Researcher: The target is sarcosine oxidase subunit gamma from Hellea sp.

Target sequence: MPNLNKKTAINKYRKTFKNIEIYEGPPEEIISLSSSLNDVEAFKIKFKSIFGIYPPKPNEMKDFKDGQVLWSGQGQYFLFMNTDDQYLDTRIAKEFDGTAYSTLQSDAWATIIIEGSEIFKLLERTISLDLFNAEDYYASRTISFHVSVIVIKLNKNKVKIITPRTSSNSFLEALVQTATNVSLPCPKSGSIS

Starting minibinder: MSKAERLDALQKIRHHLMQIQSAIGRLYLASGSDKEKERLARLEGDIMNGIFATDAEIVRVLS

Modelled complex:
Amino acid sequence: MPNLNKKTAINKYRKTFKNIEIYEGPPEEIISLSSSLNDVEAFKIKFKSIFGIYPPKPNEMKDFKDGQVLWSGQGQYFLFMNTDDQYLDTRIAKEFDGTAYSTLQSDAWATIIIEGSEIFKLLERTISLDLFNAEDYYASRTISFHVSVIVIKLNKNKVKIITPRTSSNSFLEALVQTATNVSLPCPKSGSIS
Amino acid sequence: MSKAERLDALQKIRHHLMQIQSAIGRLYLASGSDKEKERLARLEGDIMNGIFATDAEIVRVLS
């Protein structure tokens, strides 16, 4: 049912700290592709014919005309598309019939953006990967706050985190608490109020 | 059962688990009950574990 009241996973959350902003990512459709492992070349050819690029390599995200695609595991990819095509899932399934399984995943995940000049002060306390030194569009699954997430370095000032929808509020709460702790000034000696 | 047939079967199992995960997400979003949300999050965790276990089996078959 298309309507103007579409609910998002974390209710368009946004909070600003000194030089760090944490907010829900923009609306987008998410499709999981599970490629054939018996004919990898057929999948690659099909993918290029549809999207104009080859699938990303391990730990990589790539842009295409209608969105982004990231590698999420052996033979596993997520497509992120900003579209109002209500038949997107059916169309992708037909296009990849015989070379990949596709699953609409928009309802299964939430996206969080961490943006700002000081985000690595927060990220080094929350993500065990070396994101500071990673190349742009590096993507990897990891565990953070006991949640399996996918982390994507968009650029030196911006990281995207993809969490299961059912864990998104608890993850966000932990993330925001850590950002608060990193941003607090030192309390003055003897000061109470 | 051949290696190719095993991989196809495992990928089909994974596909169905992903569909279940998506349905759980939809129910979670629509819920107005904290207790229901907690039960759905537990169910989703079990499904995610199934996906991870299936991926591990695929790796074993490929090795």
């Amino acid at each position: 049912m298309p309507n103007l009241n579409k609910k998002t996973a974390i209710n368009k959350y946004r909070k600003t700290f000194k030089n760090i902003e944490i907010y829900e990512g923009p609306p987008e459709e998410i499709i999981s592709l599970s490629s054939s492992l018996n004919d990898v070349e057929a999948f690659k050819i099909k993918f290029k014919s549809i999207f104009g690029i080859y699938p990303p390599k391990p730990n990589e995200m790539k842009d295409f005309k209608d969105g982004q695609v990231l590698w999420s595991g052996q033979g596993q990819y997520f497509l992120f598309m900003n579209t109002d095509d209500q038949y997107l899932d059916t169309r992708i399934a037909k296009e990849f019939d015989g070379t990949a399984y596709s699953t609409l995943q928009s309802d299964a995940w939430a996206t969080i953006i961490i943006e700002g000049s000081e985000i690595f002060k927060l990220l080094e306390r929350t993500i065990s990967l070396d994101l500071f030194n990673a190349e742009d569009y590096y993507a990897s699954r990891t565990i953070s706050f006991h949640v399996s997430v996918i982390v994507i370095k968009l650029n030196k000032n911006k990281v995207k985190i993809i969490t299961p929808r059912t864990s998104s509020n608890s993850f966000l709460e932990a993330l925001v608490q850590t950002a608060t702790n990193v941003s607090l000034p030192c309390p003055k000696s003897g000061s109470i109020s | 059962m051949s290696k190719a047939e095993r991989l196809d079967a495992l990928q089909k199992i994974r596909h169905h688990l992903m569909q279940i995960q998506s349905a759980i997400g939809r129910l979670y979003l629509a819920s107005g009950s904290d207790k229901e949300k907690e039960r759905l999050a537990r169910l989703e965790g079990d499904i995610m574990n199934g996906i991870f276990a299936t991926d591990a089996e695929i790796v074993r078959v490929l090795s």

Modeller: All the structures and binding effects here come from computation rather than measurement.

Researcher: What does A4L/L7I/E44K do to the starting binder?

Modeller: It is predicted to bind far worse. On the binder's first helix, position 4 loses a backbone hydrogen bond to target N38, and position 7 loses contact with target L37. On the second helix, K44 gives up glutamate's hydrogen bond to target T166 for one to the backbone of target A108. Any of these changes could contribute.

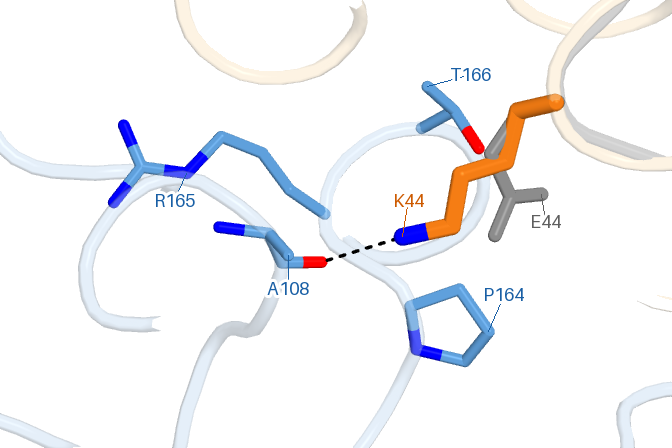
E44K near target A108, P164, R165 and T166, with the old side chain gray, the new one orange and target residues blue. Each close-up shows one of several predicted models, with close polar atoms joined by dashes; some don't hold up in repeat predictions, and the text doesn't count them.

Researcher: And K12M/E44R?

Modeller: Predicted affinity is lower. Binder M12 rests against target Y101 as the lysine does. Binder R44 lies against target P164 and T166 but lacks the hydrogen bond to T166, which may be part of the cost. Binder F52 also loses contact with target R141 and S148.

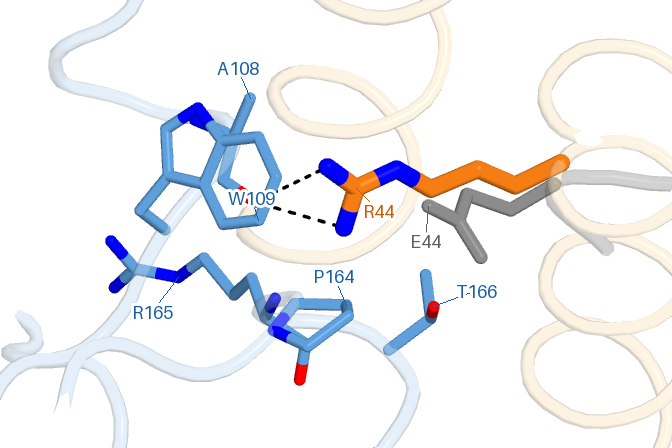
E44R with target A108, W109, P164, R165 and T166.

Researcher: How does L7V/R26Q fare?

Modeller: It is predicted to be harmless, with no gain, so the starting design remains the parent sequence. The smaller valine still reaches target L37, and the glutamine keeps arginine's contact with target D107 while adding a hydrogen bond to it.

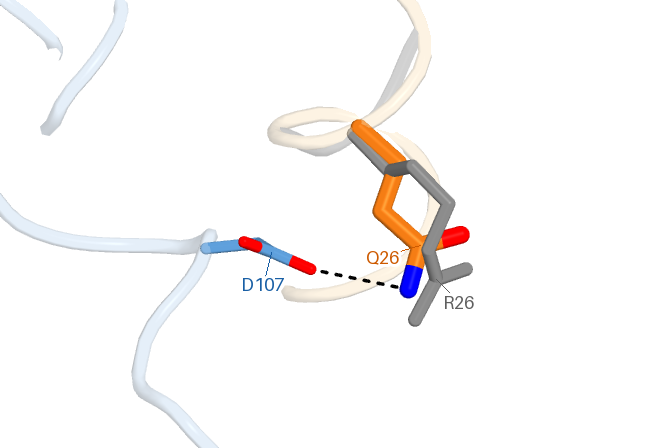
R26Q beside target D107.

Researcher: What about H15T/E44L?

Modeller: That is a predicted loss. Binder T15 still touches target Y101 and binder L44 still touches target T166, but the hydrogen bonds from these positions to target T103 and T166 are gone. Threonine may be too short to reach, and leucine's side chain cannot form one.

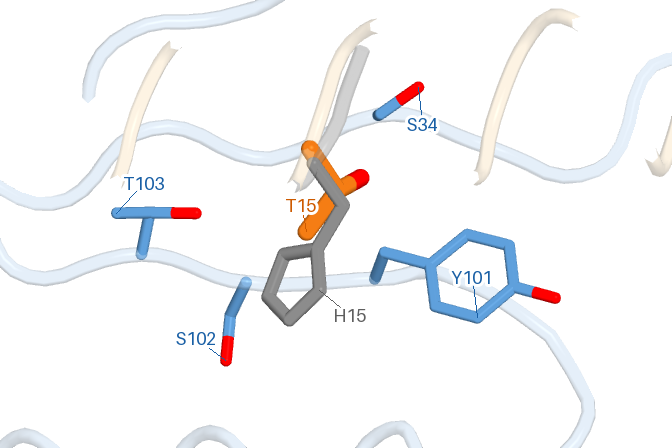
H15T with target S34, Y101, S102 and T103.

Researcher: What happens with L7V/G25E?

Modeller: It is predicted to diminish binding sharply. The glycine only grazes the target, whereas the glutamate presses against target D107, A108 and R165, forming a salt bridge with R165. Binder Q11 and Q21 lose contacts too. Since L7V is tolerated alongside R26Q, the likelier cause is added bulk and negative charge beside the acidic D107.

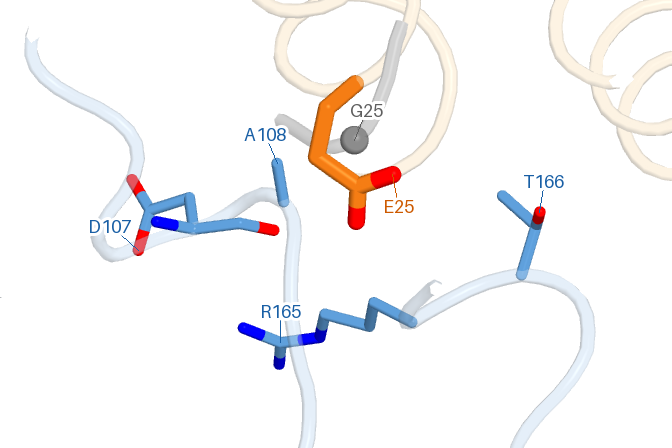
G25E among target D107, A108, R165 and T166.

Researcher: And L29E by itself?

Modeller: This mutation is predicted to be helpful, and the design becomes the parent sequence. The leucine lies against target K7, while the glutamate forms a salt bridge with target R165, so an acid plausibly suits this basic patch. Binder Q11 and S22 also gain hydrogen bonds to target Q76 and Q105, respectively.

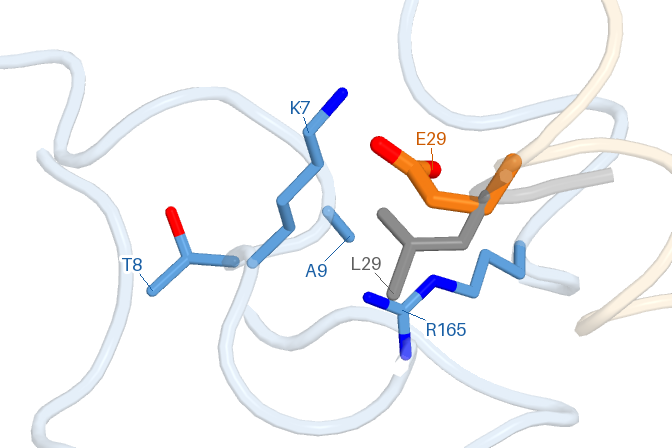
L29E with target K7, T8, A9 and R165.

Researcher: What does D8E/E29K do on that background?

Modeller: Predicted affinity is about the same, and the parent sequence stays. Either acid at position 8 hydrogen-bonds to target Y101. Binder K29 lies along target R165 and forms its salt bridge with target D107 instead. Having partners of both charges nearby may explain why the reversal is tolerated.

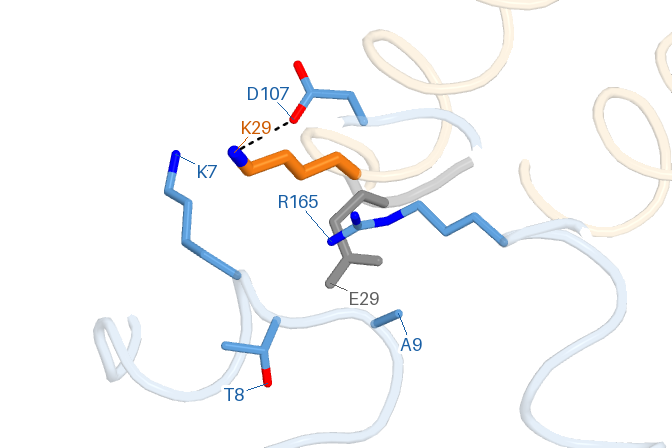
E29K near target K7, D107 and R165.

Researcher: How about A4L/L62Y?

Modeller: The pair is predicted to be neutral. Binder L4 trades a backbone hydrogen bond to target N38 for simple contact with it. The tyrosine keeps leucine's contact with target Q74 and also reaches target L37, with no apparent net benefit.

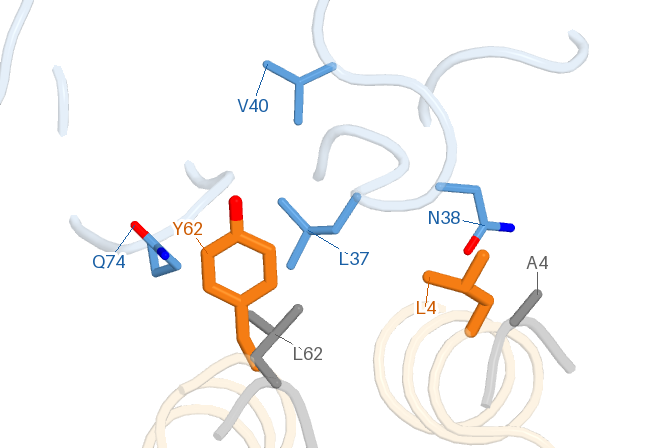
L62Y and A4L with target L37, N38, V40 and Q74.

Researcher: What comes of L7I/Y28Q?

Modeller: A large predicted loss. In the parent sequence, L7 sits against target L37 and Y28 against target T166. This design cannot be placed reliably on the target, so there are no new contacts to explain the result, and neither mutation can be singled out.

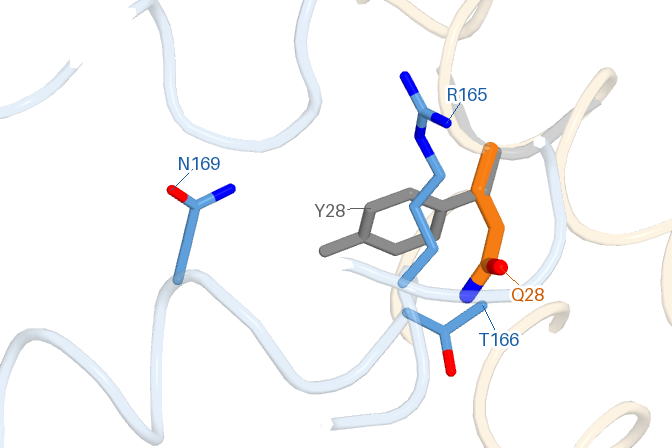
Y28Q, overlaid on the earlier design's pose, with target R165, T166 and N169.

Researcher: And Q11F/R26H/L40F?

Modeller: It is predicted to be very harmful. Binder Q11 hydrogen-bonds to target Q76 and the backbone of target S35. Phenylalanine covers target S34 through L37 and Y101 but cannot make those bonds. Binder H26 replaces a salt bridge to target D107 with a hydrogen bond, and binder F40 has no lasting target contact. The lost polar interactions are a plausible cause, though the effects are not separated.

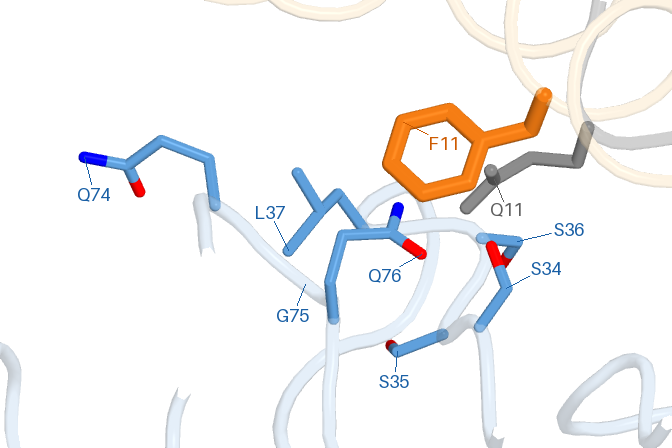
Q11F with target S34 to L37 and Q74 to Q76.

Researcher: What does D8T/H15S/V59Y give?

Modeller: Predicted binding is essentially unchanged. Position 8 shifts its hydrogen bond from target Y101 to N38, and position 59 only brushes target Q74 either way. Binder S15 loses histidine's packing but keeps the hydrogen bond to target T103, hinting that this bond matters more than the ring.

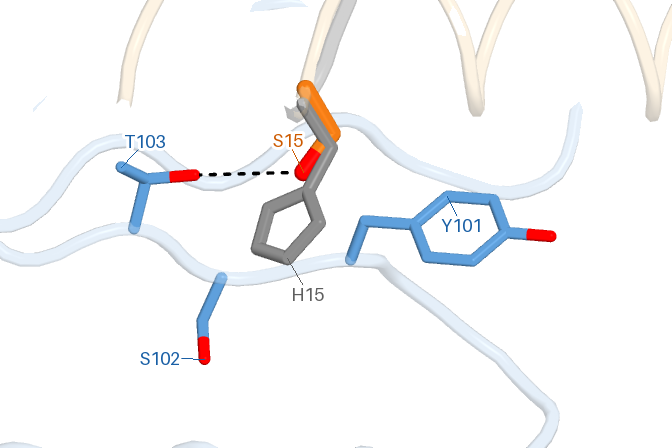
H15S beside target Y101, S102 and T103.

Researcher: And D8T alone?

Modeller: It is predicted to be harmless, and is not carried forward. The hydrogen bond again moves from target Y101 to N38, so either partner seems to serve.

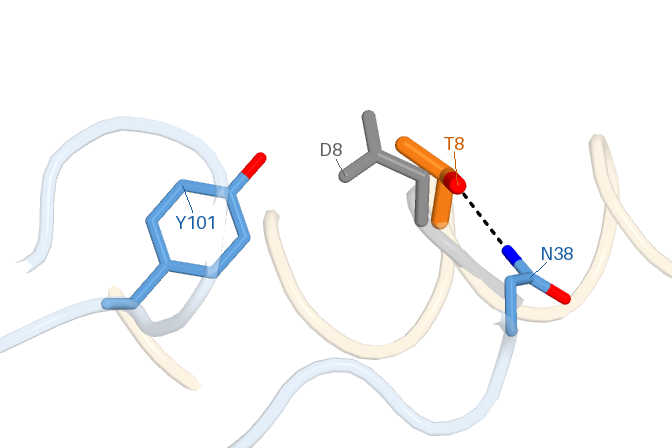
D8T with target N38 and Y101.

Researcher: How does L27M/Y28F compare?

Modeller: It is predicted to boost binding, and both mutations join L29E in the parent sequence. Position 27 makes no consistent target contact before or after. Binder F28 lies against target T166 as the tyrosine does, so the hydroxyl looks dispensable. Binder Q11 gains contact with target S34, but the contacts do not clearly explain the improvement.

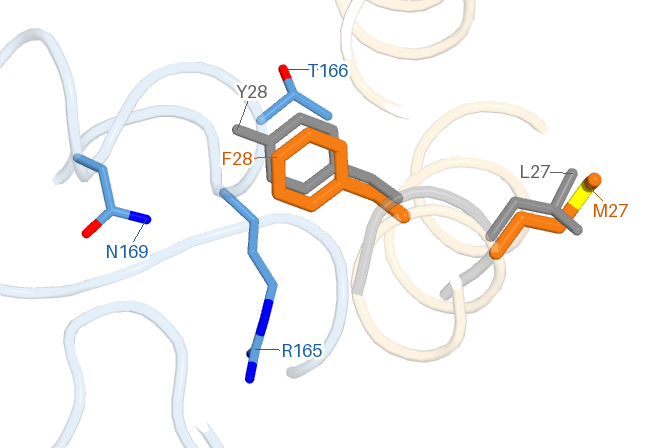
Y28F and L27M with target R165, T166 and N169.

Researcher: What about K35E/F52L/D55E, on the second helix?

Modeller: Predicted affinity is higher, and all three enter the parent sequence. Binder D55 only skims target Q76, whereas the longer E55 forms a salt bridge with target R141. Binder L52 keeps contact with R141 but loses target S148, and position 35 has no stable target contact. The salt bridge is an appealing explanation, although no design isolates it.

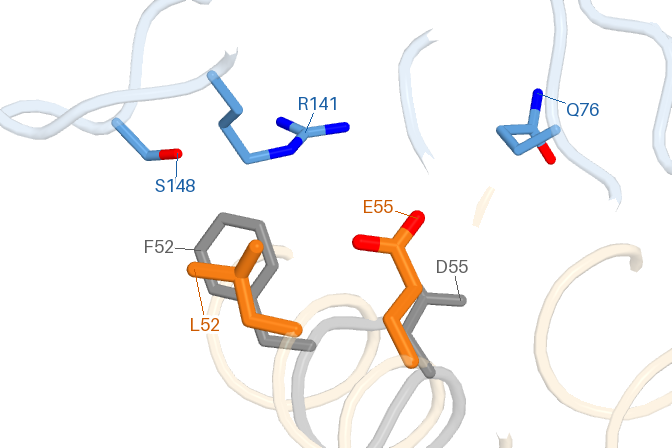
F52L and D55E with target Q76, R141 and S148.

Researcher: What is the effect of L62M?

Modeller: There is no real predicted change, and the leucine stays. Methionine, similarly hydrophobic, rests against target Q74 as leucine does.

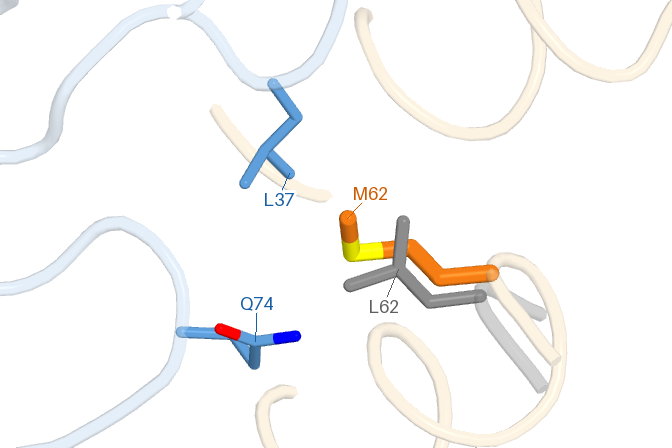
L62M near target L37 and Q74.

Researcher: And E29K on its own?

Modeller: It is predicted to bind about as well, so E29 is retained. In this parent sequence, the glutamate forms salt bridges with target K7 and R165. Lysine pairs with target D107 instead, which may offset sitting close to the positive R165.

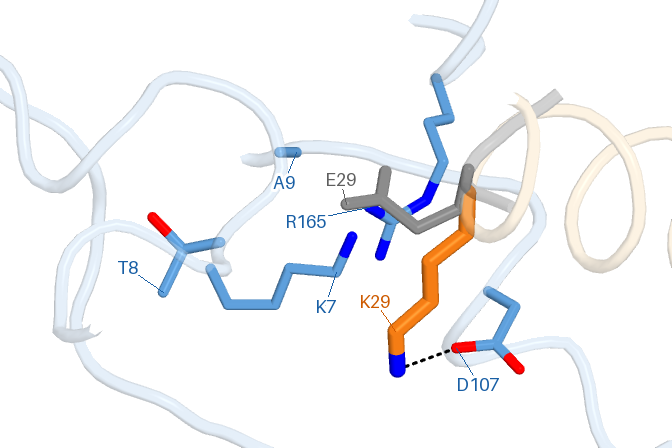
E29K with target K7, T8, A9, D107 and R165.

Researcher: What does M18Q/G25E/E29D do?

Modeller: It is predicted to bind worse. Binder Q18 exchanges methionine's packing against target Q76 and Q105 for hydrogen bonds to target S32 and Q76. The shorter D29 keeps the salt bridge to target R165 but not K7. Binder E25 again presses on target D107, A108 and R165, while binder Q21 and S22 lose contacts. That fits crowding at position 25, without proving it.

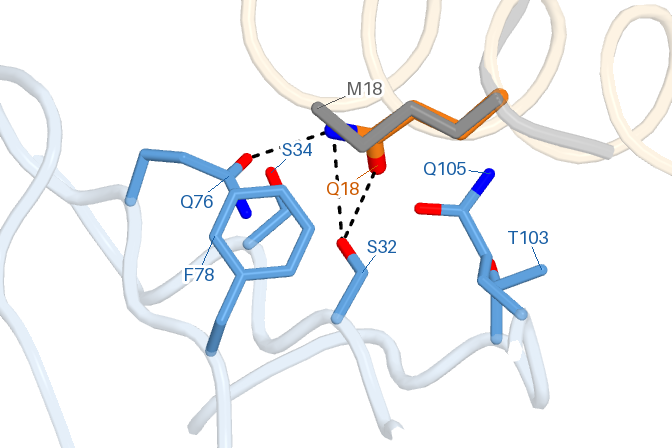
M18Q among target S32, S34, Q76, F78, T103 and Q105.

Researcher: Which design is best overall?

Modeller: The one carrying L27M/Y28F/L29E/K35E/F52L/D55E. It is predicted to bind far better than the starting design, and its interface is modelled with confidence.

Final sequence: MSKAERLDALQKIRHHLMQIQSAIGRMFEASGSDEEKERLARLEGDIMNGILATEAEIVRVLS

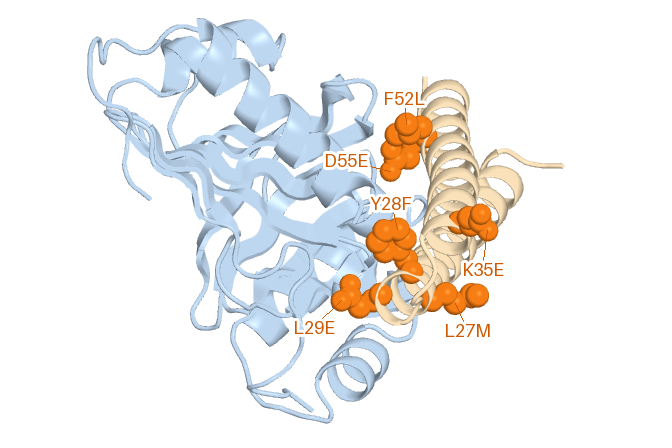
The final complex, with the target pale blue, the binder pale orange and the side chains that differ from the start as orange spheres.

Researcher: So what does this target want from a binder?

Modeller: The predictions favor a first helix that mixes hydrogen bonding with hydrophobic contact. Binder Q11 bonds to the target backbone at S34 and S35, histidine or serine at 15 bonds to target T103, and binder Q21 and S22 bond to target Q105. Leucine or valine at 7 meets target L37, methionine at 18 lies against target Q76 and Q105, and an aromatic ring at 28 covers target T166.

They also favor charged side chains with a partner in reach. Glutamate at 29, facing target K7 and R165, is the only predicted gain traced to a single mutation, and lysine does about as well there, pairing with target D107. On the second helix, the favored design has glutamate at 44 for target T166 and at 55 for target R141. Binder positions 8 and 62 tolerate the alternatives tried.

The changes to avoid are glutamate in place of binder G25, phenylalanine at 11, glutamine at 28, isoleucine at 7, and lysine, arginine or leucine at 44. Each appears only alongside other mutations, so these are warnings drawn from predicted losses that they may not cause alone.